# Editing a nanobody against an ArsR family regulator

The target was an ArsR family transcriptional regulator from Burkholderiales.

Target sequence: MNSDDAVTALAALAQEARLALFRLLVQAGEQGMTVGALASSAGLAMNKTSFHLRTLAHANLVQVLPEGRFVRYVARFDRMHALRDYLGENCCGSNPQACAPGAAQRDAPPQTSTATRGQG

Starting nanobody (numbered sequentially, not by an antibody scheme): QVQLVETGGGLVQPGGSLRLSCTASGFTLSDYWLYWVRQAPGKGLEWLSGIRSIKGNPSYARSVKGRFTISRDNAKNTLYLQMNSLQPDDTAVYFCVKVDDDEDQDDWLAYWGQGTQVTVSS

The predicted pose of the binder on its target:
Amino acid sequence: MNSDDAVTALAALAQEARLALFRLLVQAGEQGMTVGALASSAGLAMNKTSFHLRTLAHANLVQVLPEGRFVRYVARFDRMHALRDYLGENCCGSNPQACAPGAAQRDAPPQTSTATRGQG
Amino acid sequence: QVQLVETGGGLVQPGGSLRLSCTASGFTLSDYWLYWVRQAPGKGLEWLSGIRSIKGNPSYARSVKGRFTISRDNAKNTLYLQMNSLQPDDTAVYFCVKVDDDEDQDDWLAYWGQGTQVTVSS
């Protein structure tokens, strides 16, 4: 994944409804969901849900899979993982172990008071 | 009129390879998705691989990832599926599908080819 791909994906996720829809699809796994199920779960009108899903599909975060007369939406897990890996690339001064969750606790440095749960 | 014609199917032994082609006509290059989908005897449709017309970032179903490769030649309006390490479970009719990227938000337009038979047996 390059910088342009990452910016496109982040821009598509930078909207409350689209982020919620994407997370529903991530949780649904490879089975995915229909637009009706997504609209119901997100509390959105069908046309608004379809518009947001199209935005996600154009950002390569979601696929629209034809299934006879219906379509099913599936998250692109390879793209989700690629974005996560891009954001974490060369982290921590190129030493991922230096700030991996839990790994820094093995050699027992004291906890500093401020950065208690910086989970994103 | 949109037309999709699959070729390259046939009989192959387990472990063998085939390359499917899908020649598209009746439309100009625009923003759409192309897919390979298969249907085994007595089974439902199974999505295999997809590629977007403008940005060629392919996707693969887990069942075929690493064995199948989707590609396209825009100059020839042709979509390919290279299938390696074929097994009897890969026996199916293989379809090329175009999904339109128009502004009709309520209905996706899908065009299907006639399909090509792939048979994997000893």

All structures and binding outcomes here were computed rather than measured.

## Round 1

With N57W in CDR2 and V99M and D101Q in CDR3, the predicted interface was about as good as the starting design's. The edits added hydrophobic bulk and removed a negative charge, but neither design could be placed reliably on the target. The start remained the parent, the design on which the next edits were made.

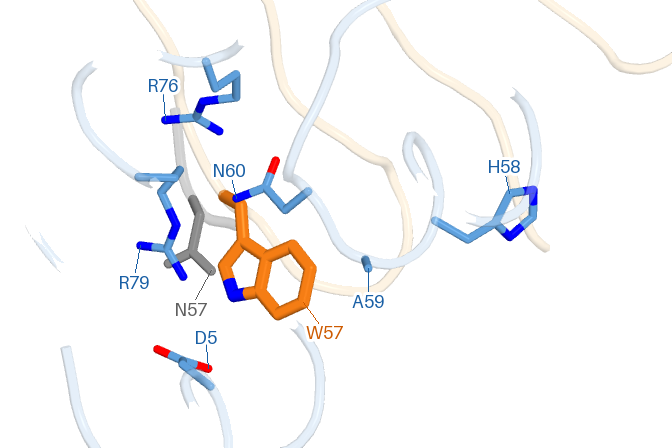
Binder edit N57W is shown with target His58, Asn60 and Arg76, with the old side chain gray, the new one orange and target residues blue. Dashes in these pictures mark polar contacts in a single prediction; the text counts only contacts that most of the models share.

## Round 2

Modelling N57S in CDR2 with Q105I in CDR3 indicated impaired binding. Two binder amides gave way to a small hydroxyl and a branched hydrocarbon, with no dependable contacts to explain the decline. Both edits were dropped.

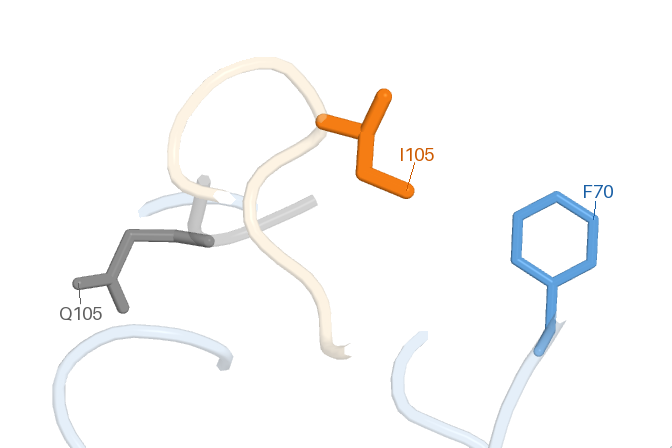
Q105I is shown with target Phe70, the old binder overlaid on the new pose.

## Round 3

Once Y35R, R52L and K55A were introduced, the nanobody became a weaker predicted binder. CDR2 lost two positive charges, while CDR1 gained one in place of an aromatic ring. The binding geometry stayed uncertain, and the parent was kept.

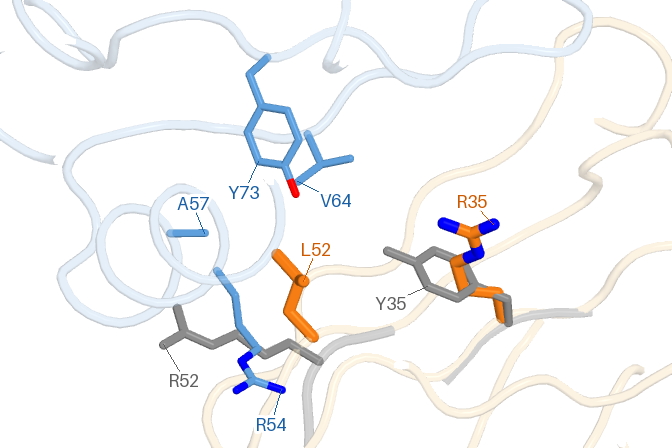
Y35R and R52L appear with target Arg54, Ala57, Val64 and Tyr73, the old binder overlaid on the new pose.

## Round 4

R52I, Q105T and W108D left the binder's modelled hold looser than the parent's. Removing an arginine from CDR2 and swapping a CDR3 tryptophan for aspartate made the binder more negative without settling it on a site. None was retained.

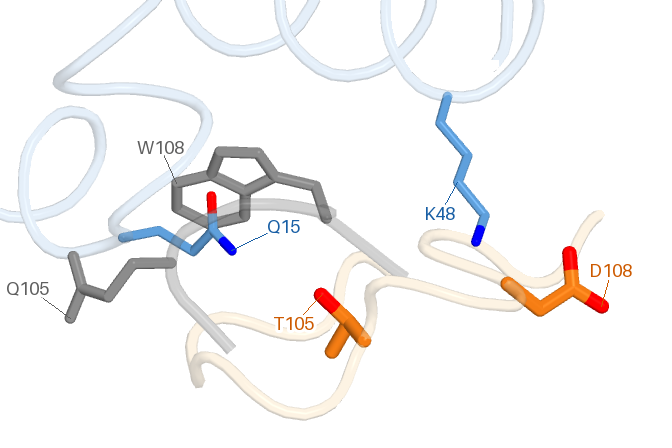
W108D and Q105T appear with target Gln15 and Lys48, the old binder overlaid on the new pose.

## Round 5

The model suggested that S59N with E103Y hindered recognition of the target. An amide in CDR2 and an aromatic ring replacing a CDR3 acid yielded no trustworthy contacts to interpret, and the parent stood.

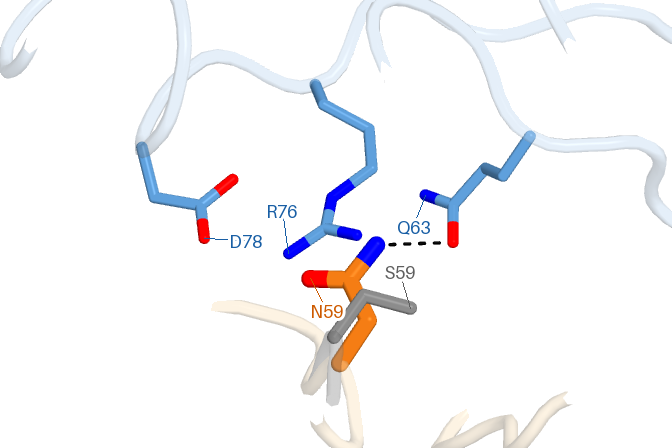
S59N is shown with target Gln63, Arg76 and Asp78.

## Round 6

The predicted effect of N57L, S59G and D101N was to reduce binding. CDR2 gained a hydrophobic side chain and a flexible glycine, and CDR3 lost a charge. Placement was still unresolved, leaving the cause unknown, and the edits were discarded.

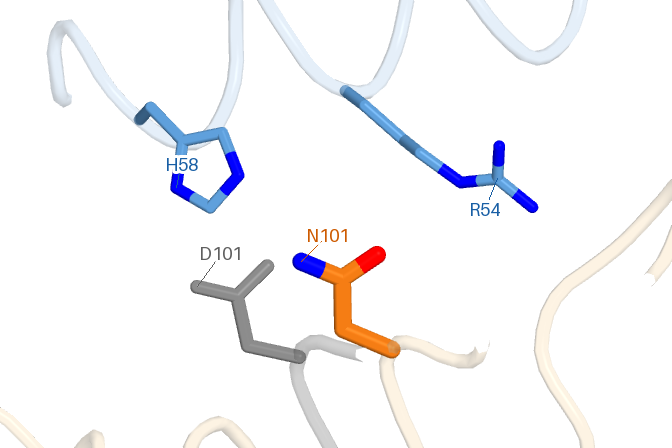
D101N is shown with target Arg54 and His58.

## Round 7

The computed interface for Y35F, V97I and W108P was worse than the parent's. These edits removed a CDR1 hydroxyl, enlarged a side chain at the base of CDR3 and restricted that loop's backbone with proline. No reliable complex showed which mattered, and none was kept.

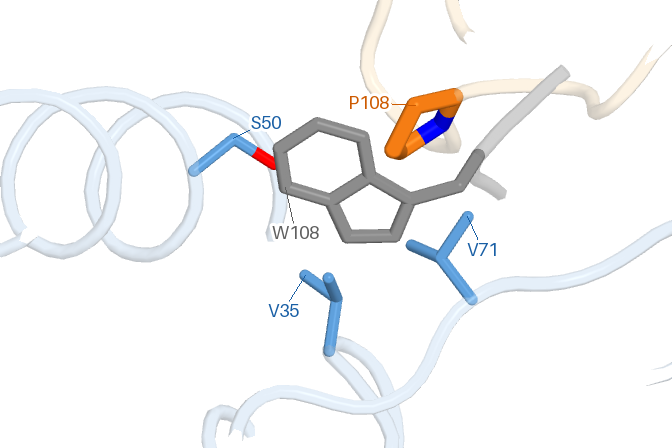
W108P appears with target Val35, Ser50 and Val71, the old binder overlaid on the new pose.

## Round 8

For R52I with E103D, the model returned impaired binding. One edit made a charged CDR2 position hydrophobic and the other shortened a CDR3 acid, again without a credible binding mode. The starting design was still the parent.

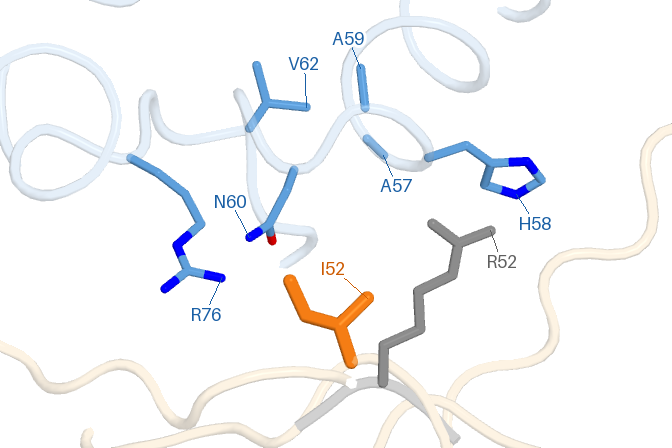
R52I is shown with target Ala57, His58 and Asn60.

## Round 9

Once D101Y, D106A and W108L entered CDR3, the nanobody became a far tighter predicted binder, and this variant became the parent. It was the first with a well-defined position on the target. Binder Tyr101 lay against target Arg54, and binder Ala106 met the target's helical Met46 and Asn47. Binder Leu108 nestled among target Arg54 and the strand residues Val64, Val71 and Tyr73.

Leucine plausibly fitted that largely hydrophobic patch better than bulky tryptophan, or the aspartate and proline tried earlier. A tyrosine ring can lie along an arginine side chain, and alanine can approach a surface without the cost of burying a charge. Because the edits arrived together, none could take sole credit.

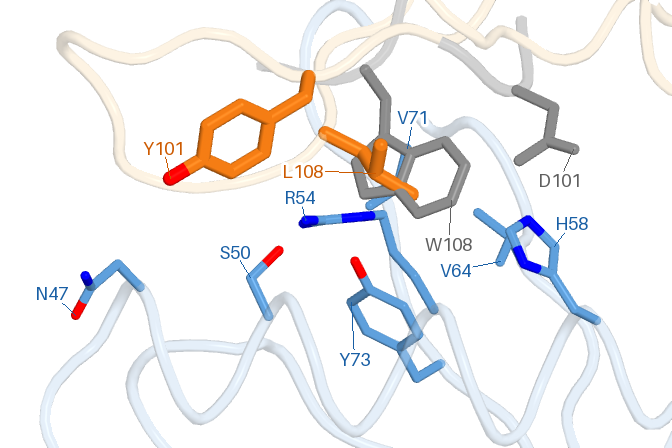
W108L and D101Y are shown with target Arg54, Val64, Val71 and Tyr73.

## Round 10

W33Y, V99M and L108W left the predicted hold far looser, and the binder lost its defined placement. In the parent, CDR1 Trp33 had touched target Ala57, His58 and Val64, while CDR3 Val99 had touched target Pro66 and Val71.

The smaller ring at 33 may have covered less surface, while methionine and the restored tryptophan may have crowded the strand residues around binder Leu108. The parent was kept.

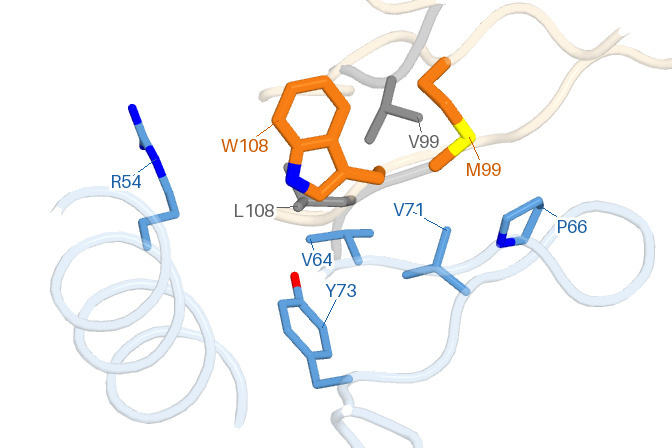
L108W and V99M are shown with target Arg54, Val64, Pro66, Val71 and Tyr73.

## Round 11

The model suggested that W33Y, A106D and L108N severely hindered recognition, and they were dropped. No dependable arrangement survived. Besides shrinking binder Trp33 again, the edits put a charge where alanine had met target Met46 and Asn47, and an amide where leucine had met the target's valines. Asparagine is close to leucine in size, so polarity was a plausible problem, though it was not tested alone.

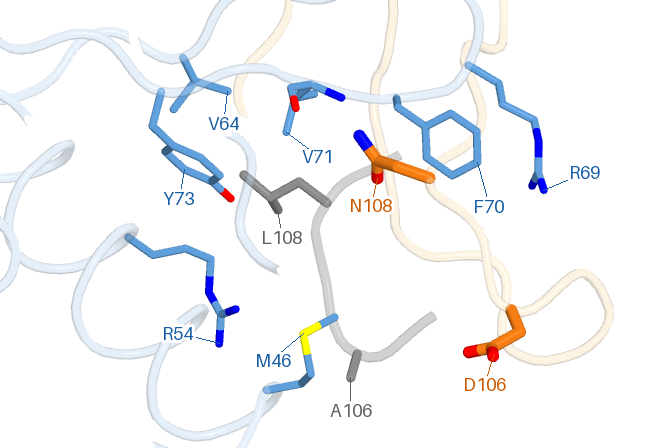
L108N and A106D appear with target Met46, Arg54, Val64 and Val71, the variant overlaid on the parent's pose.

## Round 12

The computed effect of S53N, I54K and D100S was to improve binding, and all three were carried forward. Neither the two CDR2 positions nor CDR3 position 100 touched the target consistently, before or after.

Nearby, binder Arg52 gained a hydrogen bond to the backbone of target Ala57. The edits may have adjusted loop shape or overall charge, but direct contacts at the edited positions did not explain the gain.

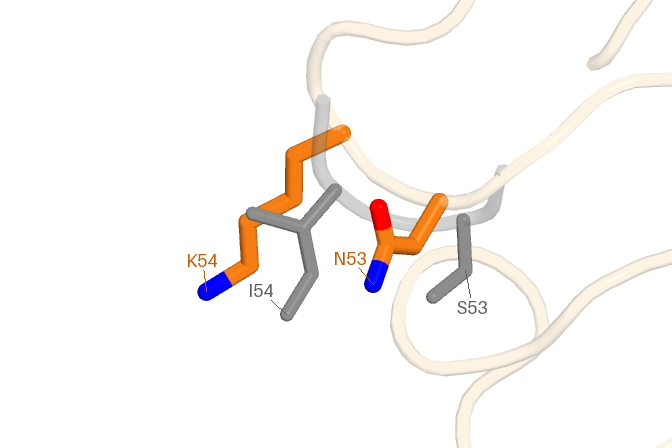
S53N and I54K are shown, with no target residue near enough to draw.

## Round 13

The predicted interface for R52A, L108V and L109Y was far worse than the parent's, and the complex became uncertain. Alanine could not reproduce the side-chain hydrogen bond from binder Arg52 to target Ala57, and offered little to target His58. Valine at 108 had less reach for leucine's four partners, and tyrosine added bulk where binder Leu109 had rested on target Arg69 and Phe70. Any of these could have contributed, and none was kept.

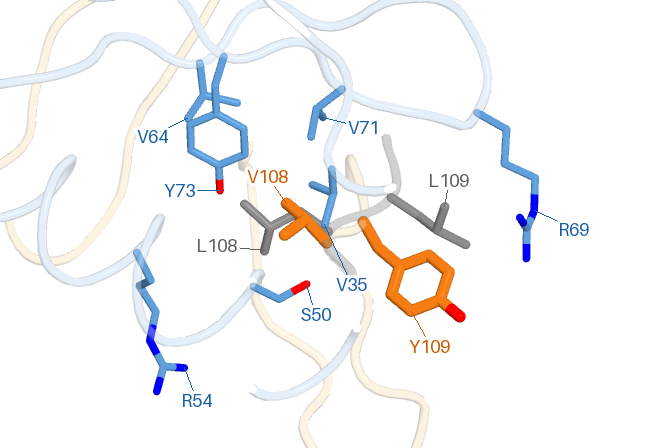
L108V and L109Y are shown with target Arg54, Val64, Arg69, Val71 and Tyr73.

## Round 14

Modelling V97D with L108R indicated greatly impaired binding, so the parent stood. The variant had no reliable placement. Binder Val97 had contacted target Pro66, and binder Leu108 had covered the patch beside target Arg54. Burying charges at these nonpolar contacts was probably costly, and the new arginine may also have been repelled by Arg54.

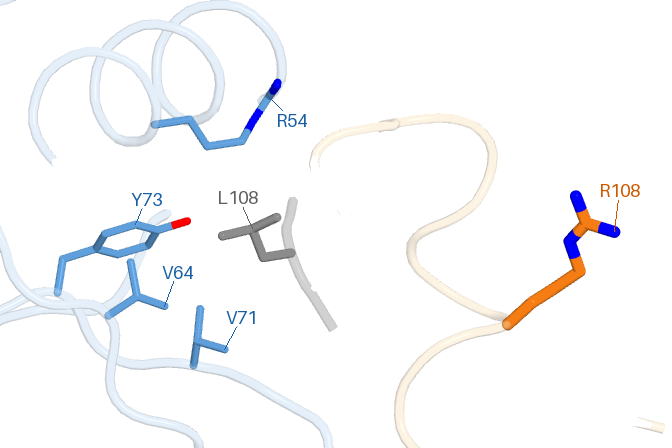
L108R appears with target Arg54, Val64, Val71 and Tyr73, the variant overlaid on the parent's pose.

## Round 15

With R52I and L109V introduced, the nanobody became a tighter predicted binder and the new parent. Binder Ile52 rested against target Ala57, giving up arginine's hydrogen bond and its contact with His58. Binder Val109 kept target Phe70 but released Arg69. Elsewhere, binder Gln105 gained contact with Phe70, and binder Ala110 lost contact with target Pro66.

Compact hydrophobic side chains may have fitted well enough to outweigh those losses. R52I had also appeared in the poorer variants of rounds 4 and 8, so its value may have depended on an established interface, or L109V may have supplied the gain.

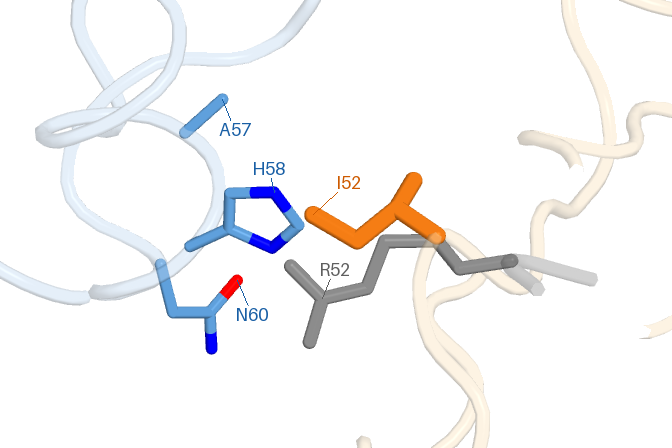
R52I is shown with target Ala57, His58 and Asn60.

## Round 16

Y101D and Q105Y left the modelled hold far looser, and both were discarded. The new contacts looked attractive: binder Asp101 formed a salt bridge with target Arg54, binder Tyr105 reached target Met46 as well as Phe70, and binder Val99 picked up target Pro66.

However, the ring against Arg54 was gone, and binder Leu108 lost target Val64 and Tyr73. A salt bridge must pay for stripping water from two charges, and this one probably could not compensate for the disturbed hydrophobic packing.

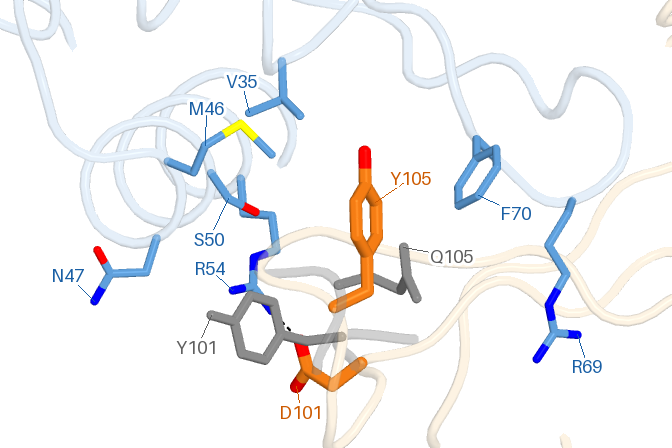
Q105Y and Y101D are shown with target Met46, Arg54 and Phe70.

## The best design and what the target favors

The round 15 design was best overall, with a confidently modelled interface and far better predicted binding than the start. It carried R52I, S53N, I54K, D100S, D101Y, D106A, W108L and L109V.

Final sequence: QVQLVETGGGLVQPGGSLRLSCTASGFTLSDYWLYWVRQAPGKGLEWLSGIINKKGNPSYARSVKGRFTISRDNAKNTLYLQMNSLQPDDTAVYFCVKVSYDEDQADLVAYWGQGTQVTVSS

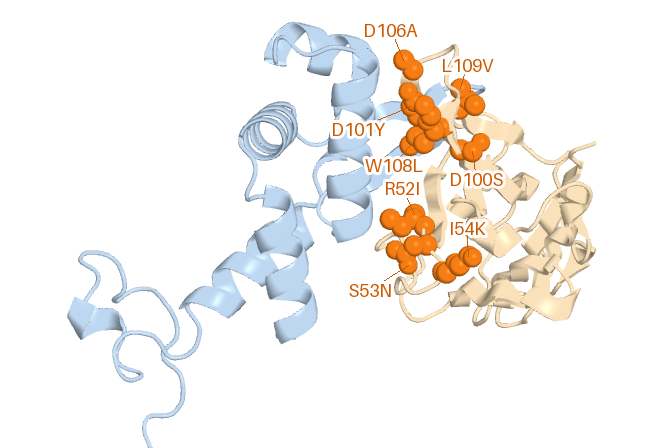
The whole final complex is shown with the target pale blue, the binder pale orange and side chains differing from the start as orange spheres.

The predictions favored a CDR3 with leucine at 108 against target Arg54, Val64, Val71 and Tyr73, an aromatic ring at 101 against Arg54, and a small neutral residue at 106 beside Met46 and Asn47. Compact hydrophobic residues at binder positions 52 and 109 suited target Ala57 and Phe70, respectively. All these preferences were inferred from grouped edits.

Unchanged binder residues carried much of the remaining interface. Trp33 spanned target Arg54, Ala57, His58 and Val64, while Tyr35, Val97 and framework Trp112 gathered around target Pro66, and framework Trp47 met target Gln63 and Leu65. Hydrogen bonds joined binder Asp107 to target Ser50 and Tyr73, binder Trp112 to the backbone of target Gly68, and the backbones of binder Ala110 and target Arg69.

The predictions disfavored variants that replaced binder Leu108, shrank Trp33 or put aspartate at 97, 101 or 106. They favored preserving the close hydrophobic fit, even when giving it up bought a salt bridge.